Interviewer: The target is a DUF6922 domain-containing protein, with this sequence: MYKNIISMEVKNSTTRLPLFFKPLMWSYRFDSINPETMEEITVVQTINYGNWRHWQWISGFYGKDKIRKIIENLSASEFRPSVLALASLIFGIKKMKYANRSDKIRAAKNS

The starting design is an antibody Fv: VH: QVQLVQSGAEVKKPGASVKVSCKAFGYTFLNYFIHWVRQAPGQGLEWVGWIFGGAGVTNYAQKFQGRVTMTRDTSISTAYMELSRLRSDDTAVYYCARFDFAKDALDIWGQGTMVTVSS VL: DIQMTQSPSSVSASVGDRVTIACRASESVKKYLNWYQQRPGKAPQLLIYAASTLGSGVPSRFSGSGSGTDFTLTINSLQPEDFATYYCQQVYALTYTFGGGTKLEIK

This is the structural model for those sequences.
Amino acid sequence: MYKNIISMEVKNSTTRLPLFFKPLMWSYRFDSINPETMEEITVVQTINYGNWRHWQWISGFYGKDKIRKIIENLSASEFRPSVLALASLIFGIKKMKYANRSDKIRAAKNS
Amino acid sequence: QVQLVQSGAEVKKPGASVKVSCKAFGYTFLNYFIHWVRQAPGQGLEWVGWIFGGAGVTNYAQKFQGRVTMTRDTSISTAYMELSRLRSDDTAVYYCARFDFAKDALDIWGQGTMVTVSS
Amino acid sequence: DIQMTQSPSSVSASVGDRVTIACRASESVKKYLNWYQQRPGKAPQLLIYAASTLGSGVPSRFSGSGSGTDFTLTINSLQPEDFATYYCQQVYALTYTFGGGTKLEIK
Repeated sequence: MYKNIISMEVKNSTTRLPLFFKPLMWSYRFDSINPETMEEITVVQTINYGNWRHWQWISGFYGKDKIRKIIENLSASEFRPSVLALASLIFGIKKMKYANRSDKIRAAKNS
Repeated sequence: QVQLVQSGAEVKKPGASVKVSCKAFGYTFLNYFIHWVRQAPGQGLEWVGWIFGGAGVTNYAQKFQGRVTMTRDTSISTAYMELSRLRSDDTAVYYCARFDFAKDALDIWGQGTMVTVSS
Repeated sequence: DIQMTQSPSSVSASVGDRVTIACRASESVKKYLNWYQQRPGKAPQLLIYAASTLGSGVPSRFSGSGSGTDFTLTINSLQPEDFATYYCQQVYALTYTFGGGTKLEIK
């Protein structure tokens, strides 16, 4: 990933989300989203609401390890159960930051 | 238009394996889970596991861990469930169903595949 | 595993009746609770998701309510095609457990 410029959004197209992300970003001004500085929002919206093409794009942009670290630093409550289950397998998520006890309780229920 | 079509009925002996197919039509296979659910004669529904169309990652019910393998072929939009070391209490109708994580629900079901295990 | 208990296991009713079917989870599943209808000899069909949202094409005589551990399916003014078996399913935990089913028979 190239991250040399917090330029005007018109100067560096690699710091903008592709247009096919626009439907996922209904709560934001799409043209102001910079995936380099707005990592959490981009990842949360993609995991919760994206299709497989969106997931592949963020995997390529951030790398799986970075996505895992971003998700692990969030509460499990940020995510729907089915998408978090999928993300855990794809990105190798081990423990969630807020919900170590909550995640443990939920994991015990799955056994 | 949107539908899942499963392979035909199977009769197997104890100890054999069975592989059921589930072909998807009318939607983007890569974007959805396929769940497998079985129903023994006169009994309720039992969740077996799922596979994700895009990545092919799987999750199995503990009861079936070690005996079930779920795969898919994205070029033909088809999911498979293979159950090994069959026994008589594996006799059931096996359904595939699409799980839409926007709904968190099994919204499209295949017609079912009867698997009979008899000696 | 989250256990799902349906009651009653069967019920006899007449066309036009109101029927209520209960589903209880052993632990909270929040609103991650679905209902399916299975007519004899057919695959199940999605009836209700997210505890109360009607599936596509499902008649308004069906309704779902509840959250946490206690859920109900209500059928107002039963029709002949409603005689079927109904299953709840939790989709909160990764075991995706179904209830035991409630068979609705014509009286």

Every structure and binding outcome discussed here is a computational prediction, not a measurement.

Numbering each chain sequentially, does A to Y at VH position 55 reduce how well the binder holds onto the target?

Designer: Yes, the predicted hold is greatly reduced. VH A55, in CDR-H2, fits against target W52 and I90, and with tyrosine there is no reliable model of the complex. A space that suits a methyl group probably cannot take a whole ring. Alanine stays.

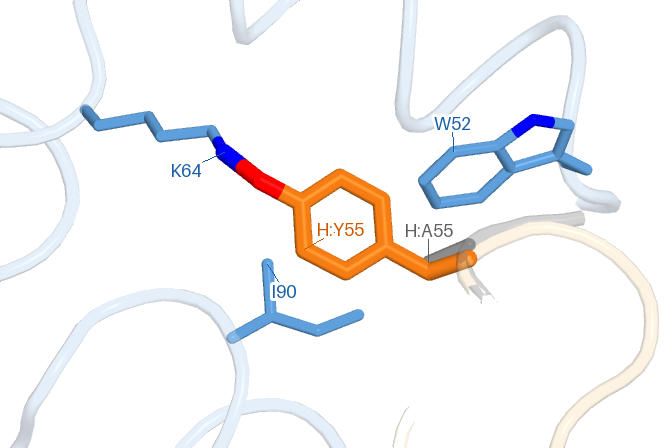
A to Y at VH position 55, with the old side chain in gray, the new one in orange and target W52, K64 and I90 in blue. Dashes in these pictures mark polar contacts in a single prediction; only those that persist from model to model count as bonds in the text.

Interviewer: Does Y to I at VL position 96 hurt binding?

Designer: Yes, it badly hurts predicted binding. VL Y96, in CDR-L3, only grazes target S82, yet the isoleucine variant cannot be placed on the target with any certainty. So light a contact does not explain so large a loss.

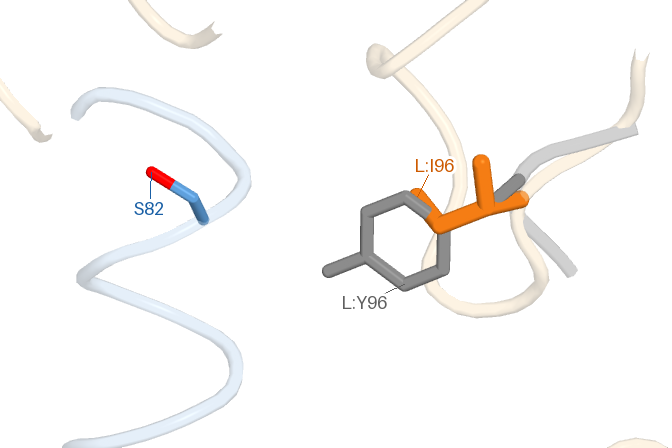
Y to I at VL position 96, shown with target S82.

Interviewer: Any binding benefit from Y to V at VL position 92?

Designer: No predicted benefit, and no harm. VL Y92, in CDR-L3, rests against target P81 and R106 and hydrogen bonds to that arginine. Valine keeps only a faint touch on the proline, which suggests that the tyrosine's contacts contribute little. The substitution is not carried forward.

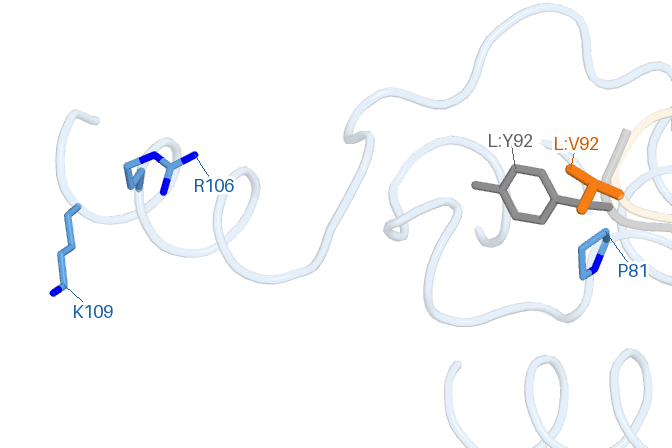
Y to V at VL position 92, shown with target P81, R106 and K109.

Interviewer: With V to F at VL position 91, is binding stronger or weaker?

Designer: Much weaker, by prediction. VL V91, in CDR-L3, just brushes target P81, and phenylalanine leaves no convincing bound arrangement. The larger side chain may crowd the binder's own loops, though the target contacts do not settle that.

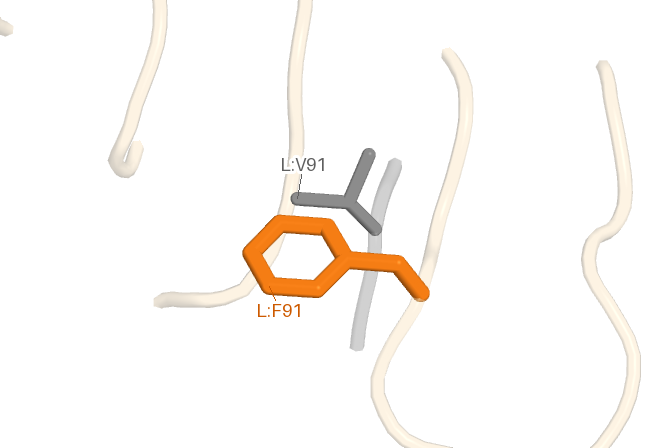
V to F at VL position 91, with no target residue close enough to be drawn.

Interviewer: Does L to F at VH position 30 loosen the binder's hold?

Designer: Yes, the modelled hold is far looser. VH L30, in CDR-H1, lies against target W52, and the phenylalanine variant has no dependable placement. Both side chains are hydrophobic, so I suspect shape: a rigid ring may not fit where the smaller leucine does.

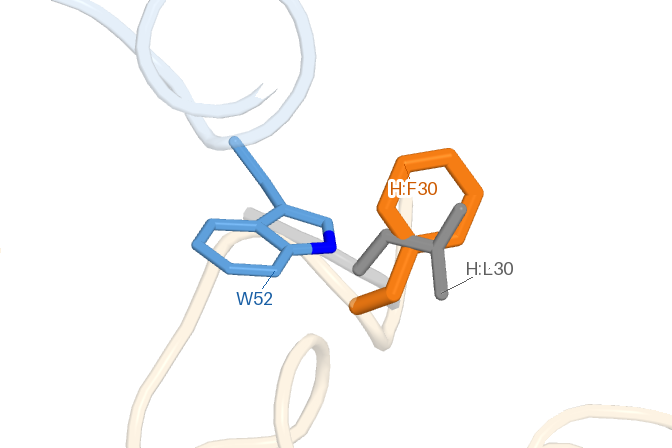
L to F at VH position 30, shown with target W52.

Interviewer: Is binding hurt by Y to L at VL position 32?

Designer: Yes, severely, in the prediction. VL Y32, in CDR-L1, sits against target P81, and with leucine the complex becomes uncertain. Aromatic rings often pair well with proline, and leucine may lack the flat face this spot needs.

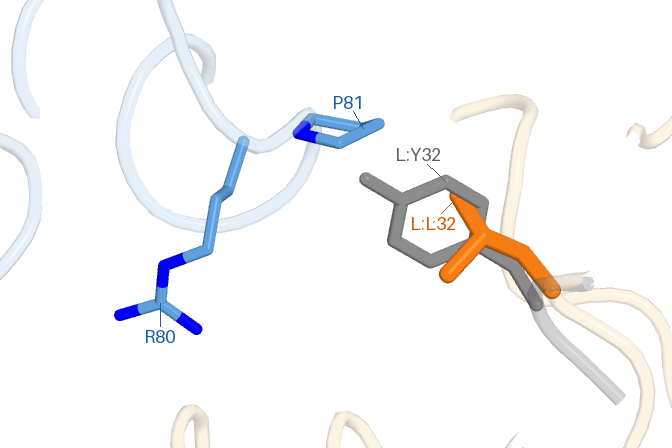
Y to L at VL position 32, shown with target R80 and P81.

Interviewer: Is anything gained from F to L at VH position 52?

Designer: Nothing. It is a major predicted liability. VH F52, in CDR-H2, spans target W52 and L86, two hydrophobic residues in helices. Leucine gives no trustworthy bound structure, perhaps because it is too small to cover both.

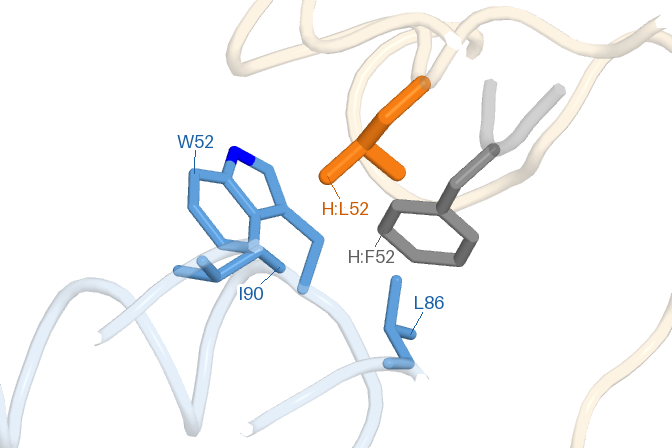
F to L at VH position 52, shown with target W52, L86 and I90.

Interviewer: Pick the word for binding after V to Y at VH position 57: stronger or weaker?

Designer: Weaker, by a wide computed margin. VH V57, in CDR-H2, nestles against target L89 and I90, whereas the tyrosine variant finds no clear way to sit. As at VH position 55, the fit seems too close for a bulky ring. The starting sequence is still the best design so far.

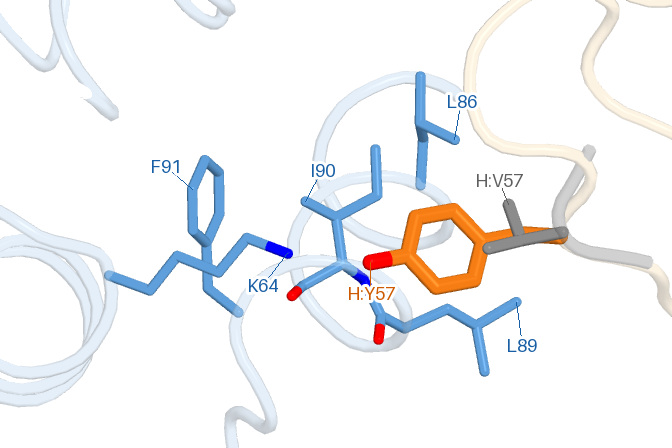
V to Y at VH position 57, laid onto the earlier design's pose, with target K64, L86, L89, I90 and F91.

Interviewer: Does L to T at VL position 94 reduce the hold on the target?

Designer: No, the predicted hold becomes firmer. VL L94, in CDR-L3, leans on target A85, while threonine makes no lasting contact with the target. The contacts alone do not explain the gain, though a smaller, more polar residue may suit the loop better. This becomes the best design so far, and VL T94 is carried forward.

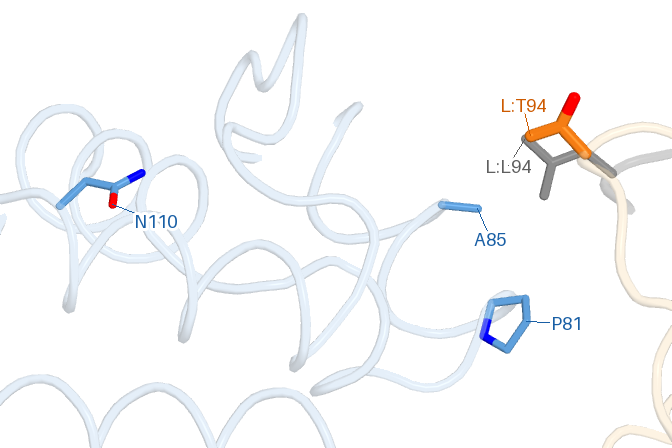
L to T at VL position 94, shown with target P81, A85 and N110.

Interviewer: On that design, does F to W at VH position 33 hurt binding?

Designer: Yes, it hurts modelled binding. VH F33, in CDR-H1, meets target L86. Tryptophan keeps that contact and adds target S82, while VH F52 picks up target I90. The variant fares worse despite these additions, possibly because the extra bulk strains the surrounding fit, and it is set aside.

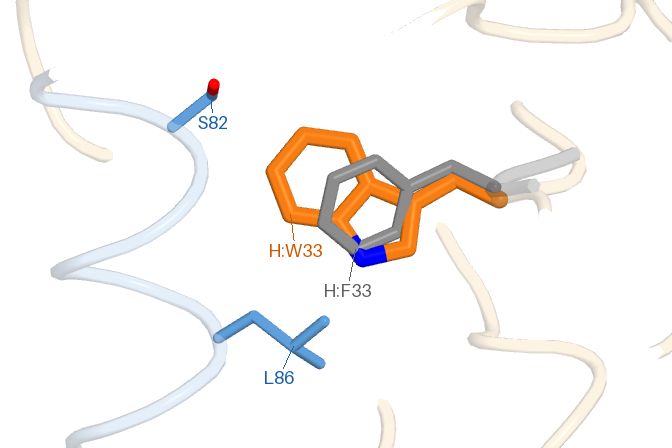
F to W at VH position 33, shown with target S82 and L86.

Interviewer: Any benefit from F to K at VH position 99?

Designer: None. It is predicted to be a liability. VH F99, in CDR-H3, presses on target S82, but lysine has no stable partner there and the binder shifts. VH F101 gains contacts with target N51, W52 and L86. Meanwhile VH L30 leaves target W52, and VH N31 loses both its contact with target N51 and its hydrogen bond to the backbone of target W52. I infer that the original ring helps keep the binder seated.

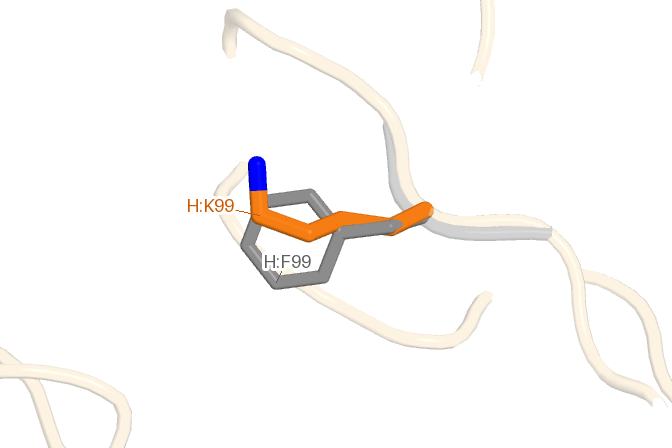
F to K at VH position 99, with the old binder laid onto the new pose and no target residue close enough to be drawn.

Interviewer: Does Y to P at VL position 32 make binding stronger or weaker?

Designer: Far weaker, as computed. The tyrosine that lies against target P81 is gone, and no credible complex emerges. Proline cannot supply an aromatic face, and it may also distort the CDR-L1 backbone.

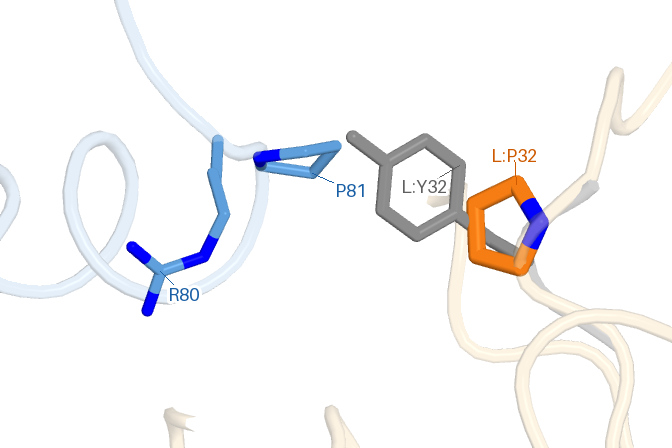
Y to P at VL position 32, laid onto the earlier design's pose, with target R80 and P81.

Interviewer: Does F to A at VH position 33 weaken the binder's grip?

Designer: No, the predicted grip tightens. Alanine gives up the contact with target L86 and makes no consistent one of its own. However, VH F101 now reaches target L86, and VH F52 reaches target I90. The latter contact also appears with tryptophan, so it is unlikely to explain the gain alone. With tryptophan worse than phenylalanine and alanine better, less bulk here probably lets the neighbouring rings settle. The best design so far now carries VH A33 and VL T94.

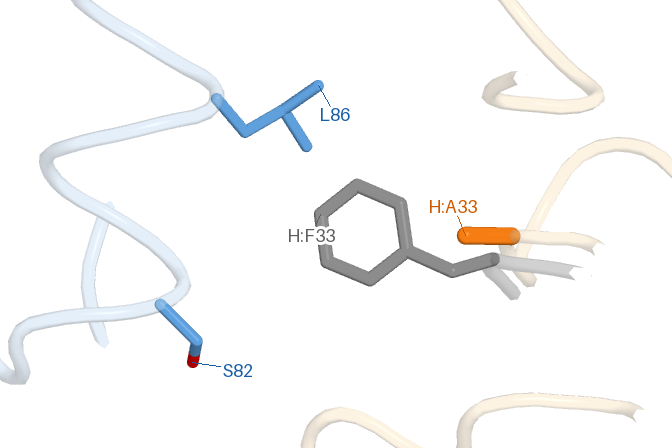
F to A at VH position 33, shown with target S82 and L86.

Interviewer: Does Y to N at VL position 96 harm binding?

Designer: No, predicted binding is essentially unchanged. The glancing contact with target S82 disappears at no apparent cost, so the ring seems dispensable in this design. Isoleucine's poor result might reflect its branched shape, but that trial starts from a different design, which limits the comparison. Tyrosine is retained.

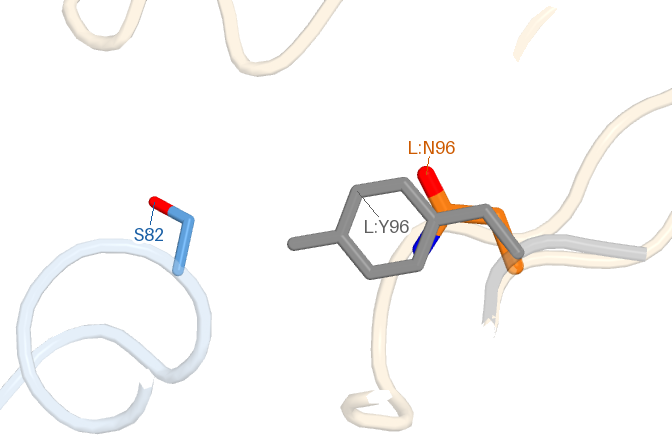
Y to N at VL position 96, shown with target S82.

Interviewer: Does binding benefit from F to D at VH position 101?

Designer: No, it is expected to suffer. VH F101, in CDR-H3, covers target S82, V83 and L86, and its backbone hydrogen bonds to target R80. Aspartate keeps that bond and the valine contact but loses the serine and leucine. A short, charged side chain seems a poor match for this largely nonpolar patch, even with an arginine nearby. Phenylalanine stays.

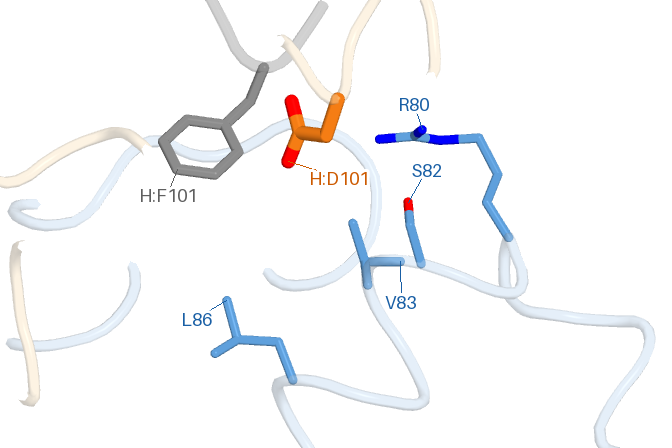
F to D at VH position 101, shown with target R80, S82, V83 and L86.

Interviewer: Stronger or weaker with Y to D at VL position 32?

Designer: Much weaker, the prediction says. With aspartate replacing the ring beside target P81, the binder has no well-defined position. Leucine, proline and aspartate differ widely in chemistry yet all do badly, which points to the missing tyrosine as the shared cause.

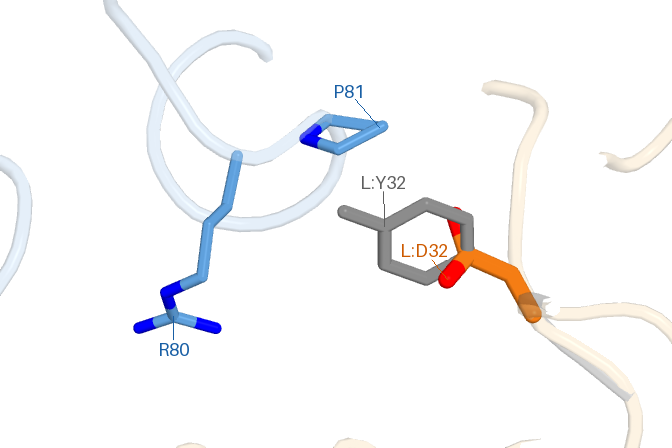
Y to D at VL position 32, laid onto the earlier design's pose, with target R80 and P81.

Interviewer: Does Y to G at VL position 92 reduce the hold?

Designer: No, the modelled hold is about the same. In the best design so far, VL Y92 contacts only target P81, and glycine merely skims it. As with valine, the side chain appears to matter little, and the substitution is not kept.

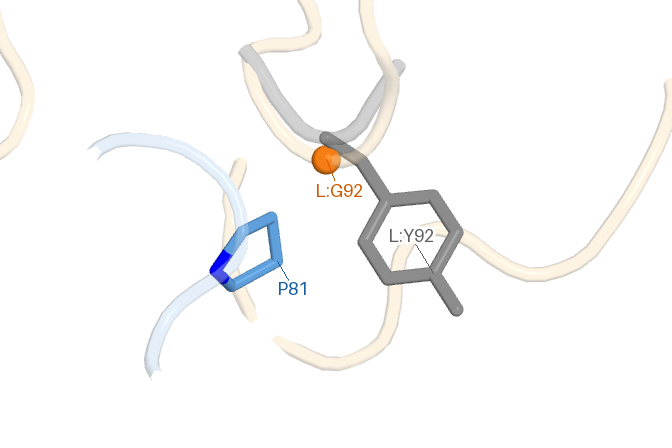
Y to G at VL position 92, shown with target P81.

Interviewer: Which design is best overall?

Designer: The one combining L to T at VL position 94 with F to A at VH position 33. It is predicted to bind far better than the start, and its interface is modelled with confidence.

Its sequence is: VH: QVQLVQSGAEVKKPGASVKVSCKAFGYTFLNYAIHWVRQAPGQGLEWVGWIFGGAGVTNYAQKFQGRVTMTRDTSISTAYMELSRLRSDDTAVYYCARFDFAKDALDIWGQGTMVTVSS VL: DIQMTQSPSSVSASVGDRVTIACRASESVKKYLNWYQQRPGKAPQLLIYAASTLGSGVPSRFSGSGSGTDFTLTINSLQPEDFATYYCQQVYATTYTFGGGTKLEIK

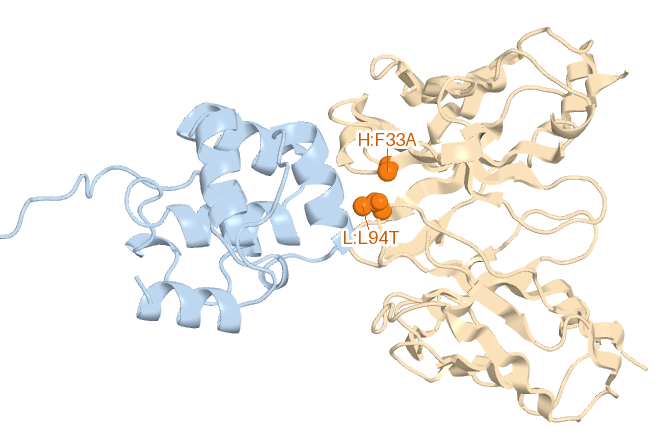
The whole final complex, with the target in pale blue, the binder in pale orange and the side chains that differ from the start as orange spheres.

Interviewer: What does this target want from a binder?

Designer: The predictions favor closely fitted hydrophobic cover over target W52, L86, L89 and I90. That means aromatic rings at VH F52 and VH F101, with smaller aliphatic side chains at VH L30, VH A55 and VH V57. Beside target P81 and S82, they favor keeping the rings of VL Y32 and VH F99.

VH W50 adds cover over target L86 and L89, VH N31 hydrogen bonds to the backbone of target W52, and VH D104 forms a salt bridge with target R80 and a hydrogen bond with target S82, although no trial tests these positions.

The predictions also favor a small residue at VH position 33 and threonine over leucine at VL position 94, while VL position 92 is tolerant. They argue against aromatic bulk at VH positions 30, 33, 55 and 57 or VL position 91, lysine at VH position 99, aspartate at VH position 101, and isoleucine at VL position 96. Overall, they favor keeping the central rings and leaving them room to fit.